Designing a minibinder against the ClpX zinc finger

This site asks a binder to cover greasy side chains while accommodating the charged and polar groups around them, which are costly to strip of water without supplying a partner. The target is the C4-type zinc finger protein ClpX from Rhizobium. All structures and changes in binding here come from computation, not experiment.

Target: MAEFASSIDASPTDVFQDPACSFCGTSAGKCRVLIANSLRTAFVCEICAPIIASQVRDTIAQQDLQNGRKI

Starting binder: SSKQHVQQIIAAFRALAKQSPEELKATVADMRKDMSKEEAIDWLEAEKTAITKLAKRILDEIEDEGGLREELKEAESAHLAHIDKKIDLVRAS

Co-folded model of the target and the binder:
Amino acid sequence: MAEFASSIDASPTDVFQDPACSFCGTSAGKCRVLIANSLRTAFVCEICAPIIASQVRDTIAQQDLQNGRKI
Amino acid sequence: SSKQHVQQIIAAFRALAKQSPEELKATVADMRKDMSKEEAIDWLEAEKTAITKLAKRILDEIEDEGGLREELKEAESAHLAHIDKKIDLVRAS
């Protein structure tokens, strides 16, 4: 869904807009750490990073469980 | 809108809280492949801290509209309780 893109006040088409966490929307000035991918098209803050890491681990474990079911 | 953004975060908290007992065990088993009990507990405690911080950041910035603040607190509580179940399983592992 495009709900995050539609709810962001800053235009998503602006070149080099003020960066914000791509996951929670918190602006760079309010984040302690904001890490970008190499292309600087996505950003993650210090709060969202561990939440995302746990979601990735859970997702992999669920996929592995489902693959074992398929046999 | 700020209401729509908060609703998305509530949905994320609820999604992160959903796991069957089988999935919970699989997640813990996967963690223990790479982590000691202490490391796995530290990981899960850091996740709880991050969830609490995110919820607080949102609550400090939103108006209560249609019970939205209560809905966020309920979603947060459910996710934290789910992580506690993982911690219990790690300790038993």

The 93-residue helical binder begins with helix 3 against the target's Ile47 and Ile51, and helix 2 near the target's Asp58 and Gln62. Each mutant is made from, and compared with, the best design so far, the incumbent.

1. Predicted effect on affinity, T27I/T52S/K86V: detrimental. Binder Thr27 rests on target Asp58, binder Lys86 forms a salt bridge with that aspartate, and binder Thr52 has no steady partner. The mutant cannot be placed reliably. Removing the lysine's charge may hurt, but nothing here isolates it.

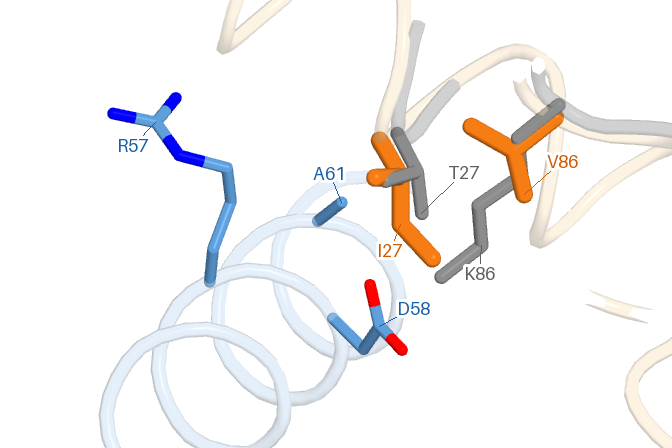
T27I and K86V overlaid on the earlier pose by target Arg57, Asp58 and Ala61, with old side chains gray, new ones orange and target residues blue. Dashes in these pictures mark polar contacts in a single prediction; only those that persist from model to model count as bonds in the text.

2. If A50F is applied to the binder, binding is expected to go down. Binder Ala50 sits against target Ile51, and with phenylalanine no dependable pose emerges. A rigid ring is probably too much for this space.

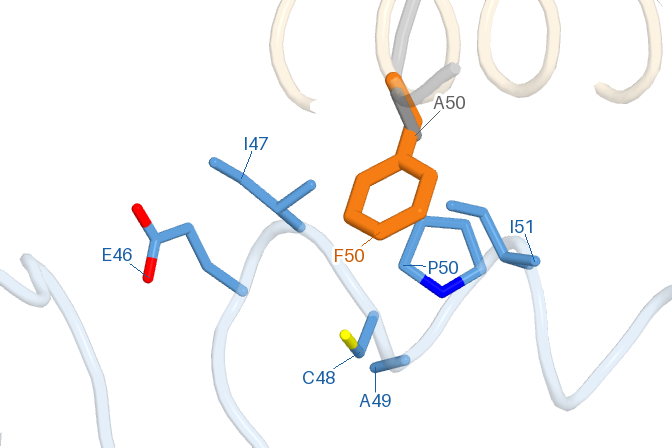
A50F overlaid on the earlier pose by target Ile47, Pro50 and Ile51.

3. Should the binder carry E23L, its modelled affinity will rise. Glu23 lies against target Gln62, while leucine also covers target Ala61, plausibly burying more nonpolar surface. The binder's Gln19 and Thr27 gain hydrogen bonds to target Asp58. This becomes the incumbent.

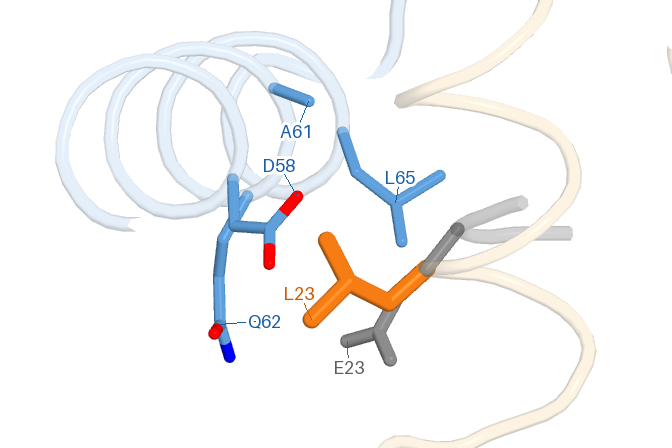
E23L with target Asp58, Ala61, Gln62 and Leu65.

4. Computed effect on affinity, H5W/E22Q/I51Y: detrimental. Binder Trp5 still touches target Cys24 but lacks histidine's hydrogen bond to its backbone and contact with target Gly25. Binder position 22 grazes target Leu65 either way. Binder Tyr51 stays on target Ile51 and adds a hydrogen bond to target Gln55, which binder Leu16 stops packing against. The new bond evidently does not rescue the combination.

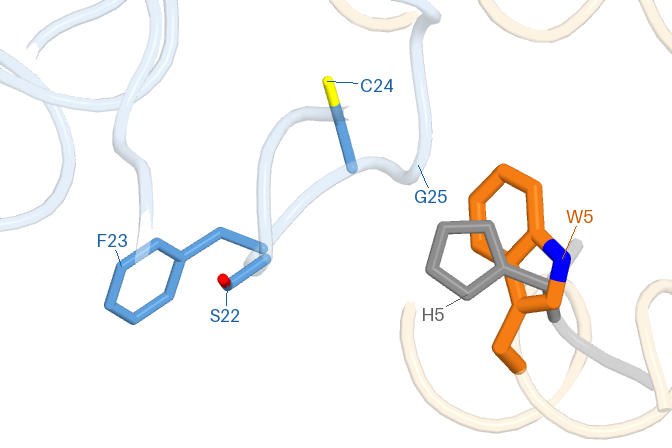
H5W beside target Ser22 through Gly25.

5. If H5M/E47N/L54Y is applied, predicted binding will go down sharply. No credible pose remains. The mutations replace binder His5 at target Cys24, binder Glu47, which hydrogen-bonds to target Ser54, and binder Leu54, nestled among target Cys24, Ile47 and Ile51. Tyrosine could crowd that cluster, though any of the three may be responsible.

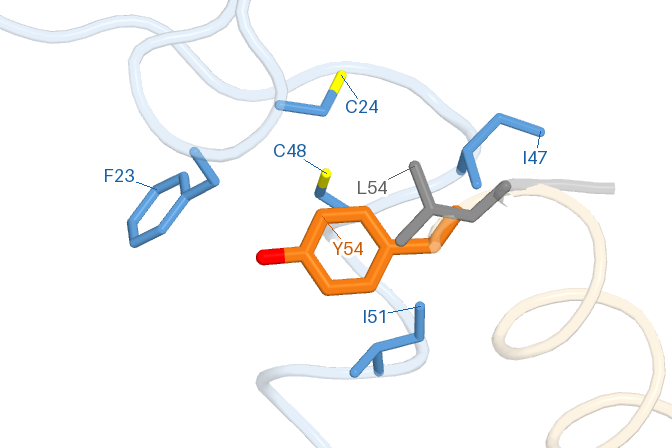
L54Y with target Cys24, Ile47, Cys48 and Ile51.

6. Should the binder carry L23E/T27I/W43A, its affinity is predicted to rise. The restored Glu23 keeps target Gln62, Ile27 packs on target Asp58 where threonine hydrogen-bonded, and Ala43 gives up tryptophan's contacts with target Ala53 and Ser54.

Around them, binder Glu22 settles on target Leu65 and pairs with target Arg69. Binder Glu47 trades its hydrogen bond to target Ser54 for a salt bridge to target Arg57, which binder Asp34 releases, and binder Gln19 loses its bond to target Asp58. This rearrangement may explain the gain, and all three mutations carry forward.

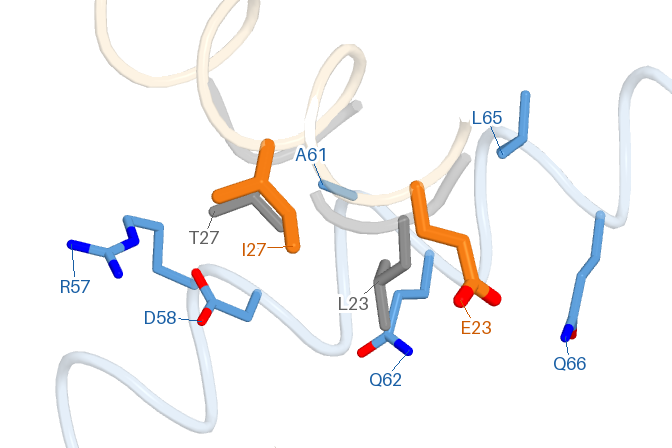
L23E and T27I with target Asp58, Ala61, Gln62 and Leu65.

7. Expected effect on affinity, L16N: beneficial. Both side chains only brush target Gln55, and binder Glu61 stops packing on target Lys30, so the contacts do not explain it. An amide may simply suit this polar edge better. Asn16 stays.

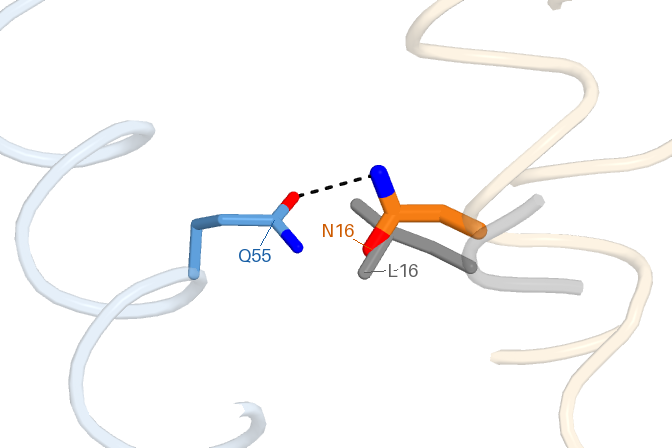
L16N beside target Gln55.

8. If Q19K is applied, computed binding will go down. Gln19, in a binder loop, skims target Asp58 and Gln62. Lysine leans on Gln62 but forms no salt bridge with Asp58, so its charge apparently goes unrewarded.

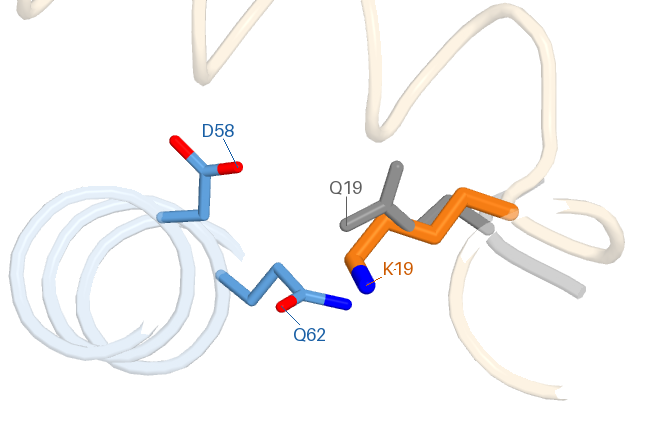
Q19K with target Asp58 and Gln62.

9. Should the binder carry E23N/I27V/L44R, its predicted affinity will fall steeply. The pose becomes uncertain. The helix 2 mutations shorten side chains resting on target Gln62 and Asp58, while binder Arg44 puts positive charge near target Arg57. Lost packing and repulsion are both plausible.

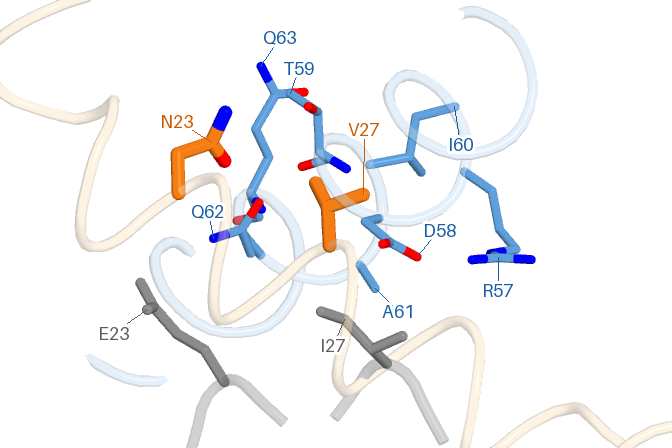
E23N and I27V overlaid on the earlier pose along target Arg57 through Gln63.

10. Modelled effect on affinity, N16Y/I27K: strongly detrimental. A large ring replaces the amide near target Gln55, and lysine replaces the isoleucine on target Asp58. That lysine might look complementary, but the mutant has no trustworthy pose, and the blame cannot be divided.

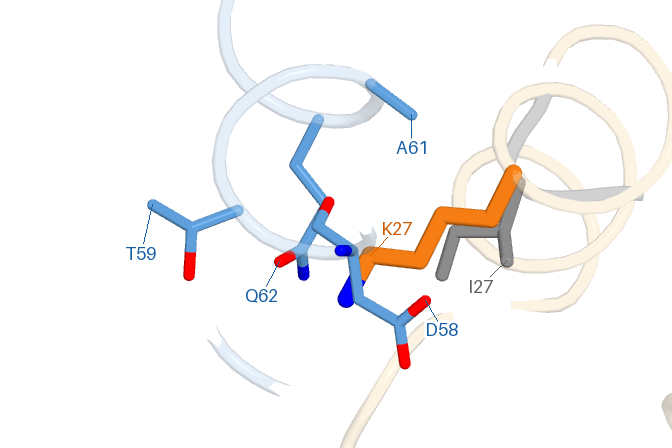
I27K overlaid on the earlier pose by target Asp58, Ala61 and Gln62.

11. If H79Y is applied, binding is predicted to go down. His79, on binder helix 4, has no lasting target contact, and tyrosine just reaches target Ile51 and Gln55. Meanwhile binder Arg57 loses a hydrogen bond to the backbone of target Lys30, seemingly a poor exchange.

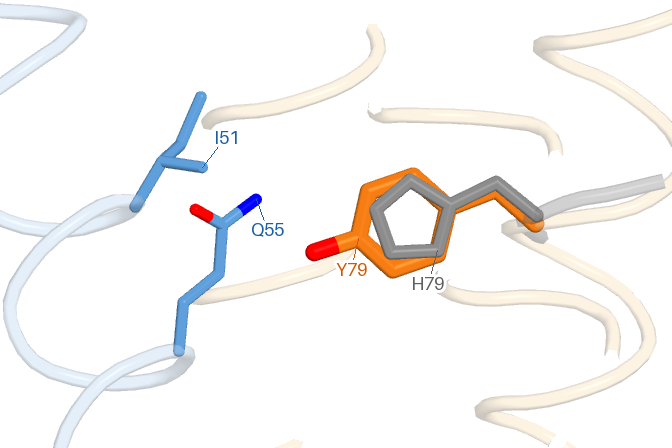
H79Y with target Ile51 and Gln55.

12. Should the binder carry E23M/A50L, its computed affinity will hold roughly steady. Methionine rests on target Gln62 as glutamate does, and leucine extends alanine's contact with target Ile51 to target Ile47 and Pro50. Binder His5 and Glu61 gain contacts, but binder Ile9 leaves target Cys24. Leucine seems to fit where phenylalanine does not, without net benefit here, so the incumbent stands.

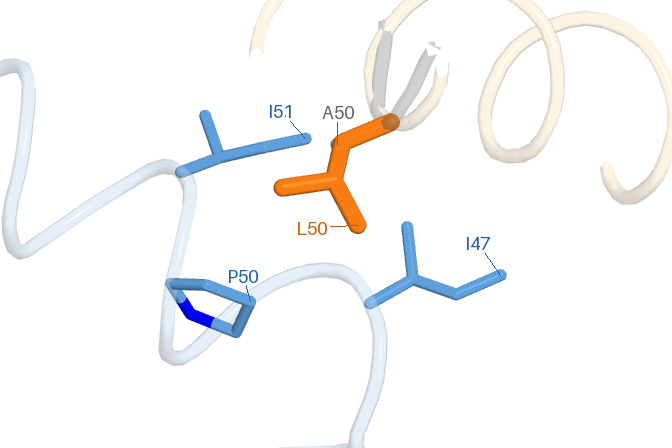
A50L with target Ile47, Pro50 and Ile51.

13. Predicted effect on affinity, S1T/E22W/E61L: strongly detrimental. Binder Thr1 preserves serine's hydrogen bond to the target Cys24 backbone. However, binder Trp22 only grazes target Leu65, where glutamate packs, and binder Leu61 forfeits a salt bridge to target Lys30. These charged margins probably offer little to hydrophobic replacements.

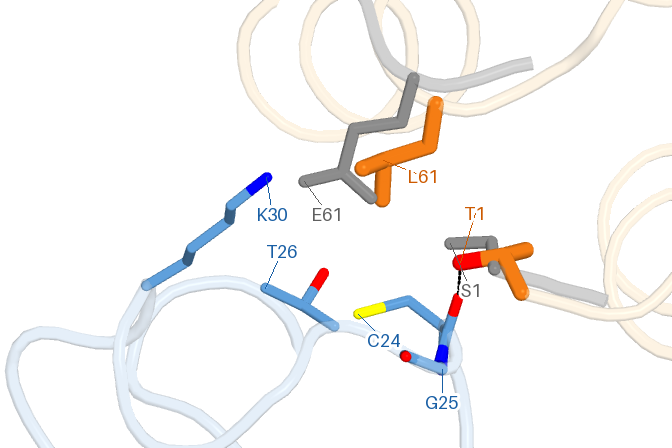
S1T and E61L with target Cys24, Gly25, Thr26 and Lys30.

14. If S1H/L54V is applied, modelled binding will go down. Binder His1 keeps the backbone bond to target Cys24 and adds contact with target Gly25. Binder Val54 retains target Ile47 and Ile51 but, unlike leucine, falls short of target Cys24 and Cys48. Underfilling this spot is the likelier cause.

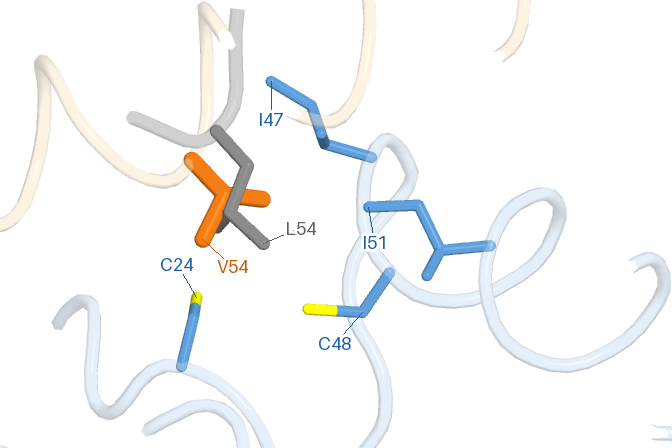
L54V with target Cys24, Ile47, Cys48 and Ile51.

15. Should the binder carry E47D/I58K, its affinity is expected to rise. The shorter Asp47 keeps the salt bridge to target Arg57, hydrogen-bonds to target Ser54 and no longer crowds the like charge of target Asp58. Binder Lys58 packs on target Cys24 and hydrogen-bonds to its backbone, where isoleucine has no steady contact. Either could help, and both carry forward, although binder Glu61 loses its salt bridge to target Lys30.

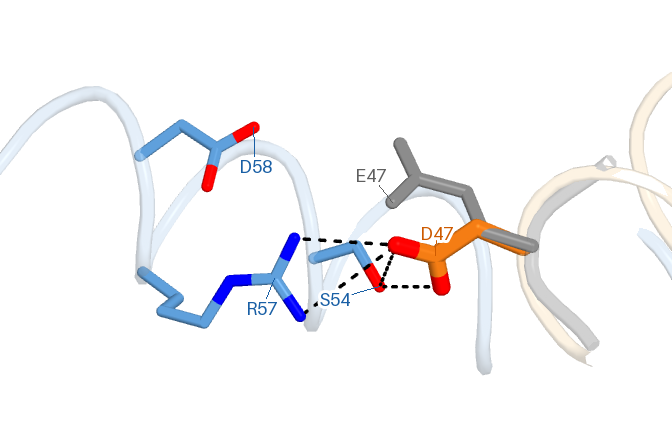
E47D with target Ser54, Arg57 and Asp58.

16. Computed effect on affinity, K58Y: strongly detrimental. Tyrosine reproduces lysine's contacts with target Cys24. Binder Glu61 regains target Lys30, while binder Ile9 slips off target Cys24. These shifts hardly explain so large a drop. Lysine's charge or flexibility may matter beside this cysteine-bearing loop.

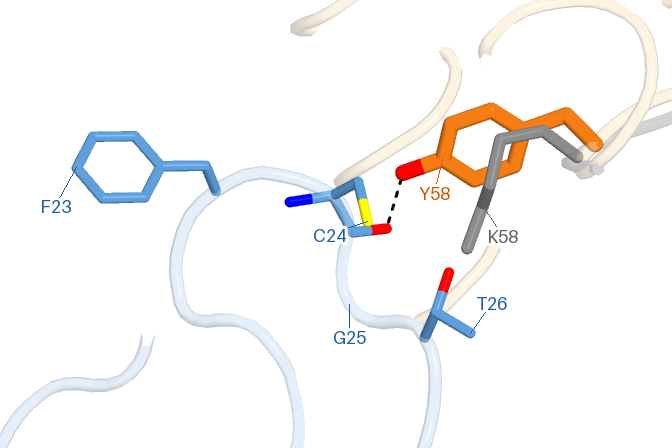
K58Y beside target Phe23 through Thr26.

17. If L54M/A78E/K86L is applied, predicted binding will go down sharply. Binder Met54 holds target Cys24 and Ile47 but misses target Ile51. Binder Leu86 abandons the salt bridge to target Asp58, and binder position 78 remains out of contact. The binder's Asn16 and Glu22 also let go of target Gln55 and Leu65, suggesting a widely loosened interface.

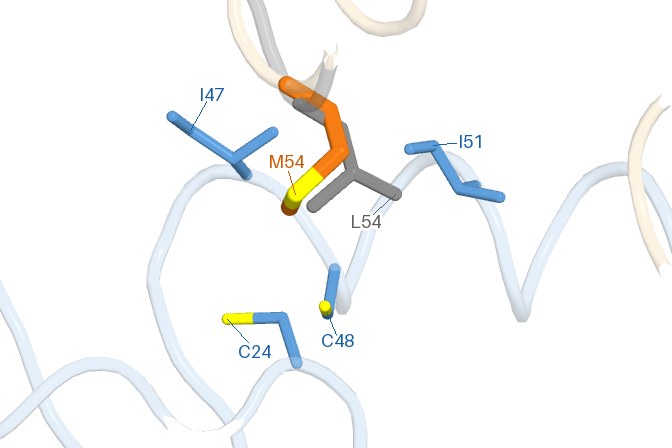
L54M with target Cys24, Ile47, Cys48 and Ile51.

18. Should the binder carry I27V/K58H/E61D, its modelled affinity will fall. Binder Val27 keeps target Asp58 but loses target Ala61. Binder His58 retains the Cys24 contacts and adds a hydrogen bond to target Thr26, and binder Asp61 pairs with target Lys30. These additions may not repay the reduced packing and the loss of lysine's charge.

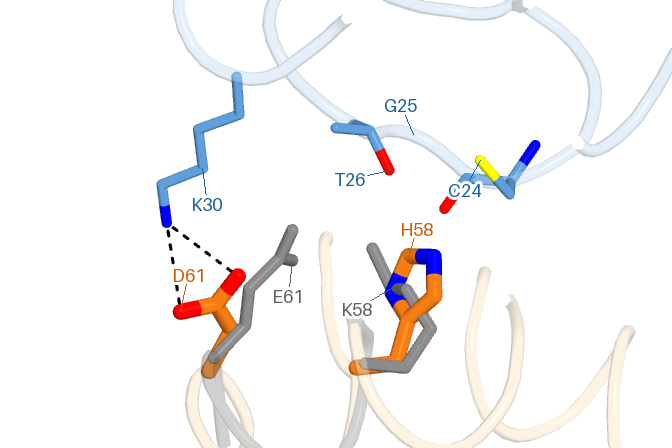
K58H and E61D with target Cys24, Gly25, Thr26 and Lys30.

The best design overall is mutant 15, carrying L16N/T27I/W43A/E47D/I58K relative to the start. It is predicted to bind far better, with a confidently modelled interface.

Final binder: SSKQHVQQIIAAFRANAKQSPEELKAIVADMRKDMSKEEAIDALEADKTAITKLAKRKLDEIEDEGGLREELKEAESAHLAHIDKKIDLVRAS

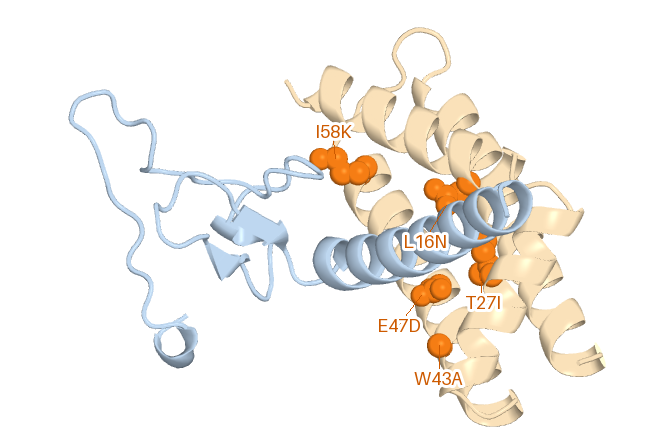
The final complex, with the target pale blue, the binder pale orange and side chains that differ from the start as orange spheres.

For this target, the predictions favor an aliphatic core on helix 3. Binder Leu54 spans the target's Cys24, Ile47 and Ile51, flanked by binder Ala50 and Ile51. On helix 2, binder Ile27 covers target Asp58 and Ala61, while binder position 23 accommodates glutamate, leucine or methionine.

Around that core, they favor matched polar groups. Binder Lys58 meets the target Cys24 backbone, with binder His5 and Ile9 packing alongside, and binder Asn16 meets target Gln55. The binder's Asp47, Arg57, Lys86 and Glu22 pair with the target's Arg57, Glu46, Asp58 and Arg69, respectively.

The clearest thing to avoid is new aromatic bulk, which loses as a single mutation at binder positions 50, 58 and 79. Lysine at binder position 19 also loses. Replacing binder Leu54 or Lys86, or shortening binder Ile27, looks unfavorable too, though that evidence comes only from combined mutations.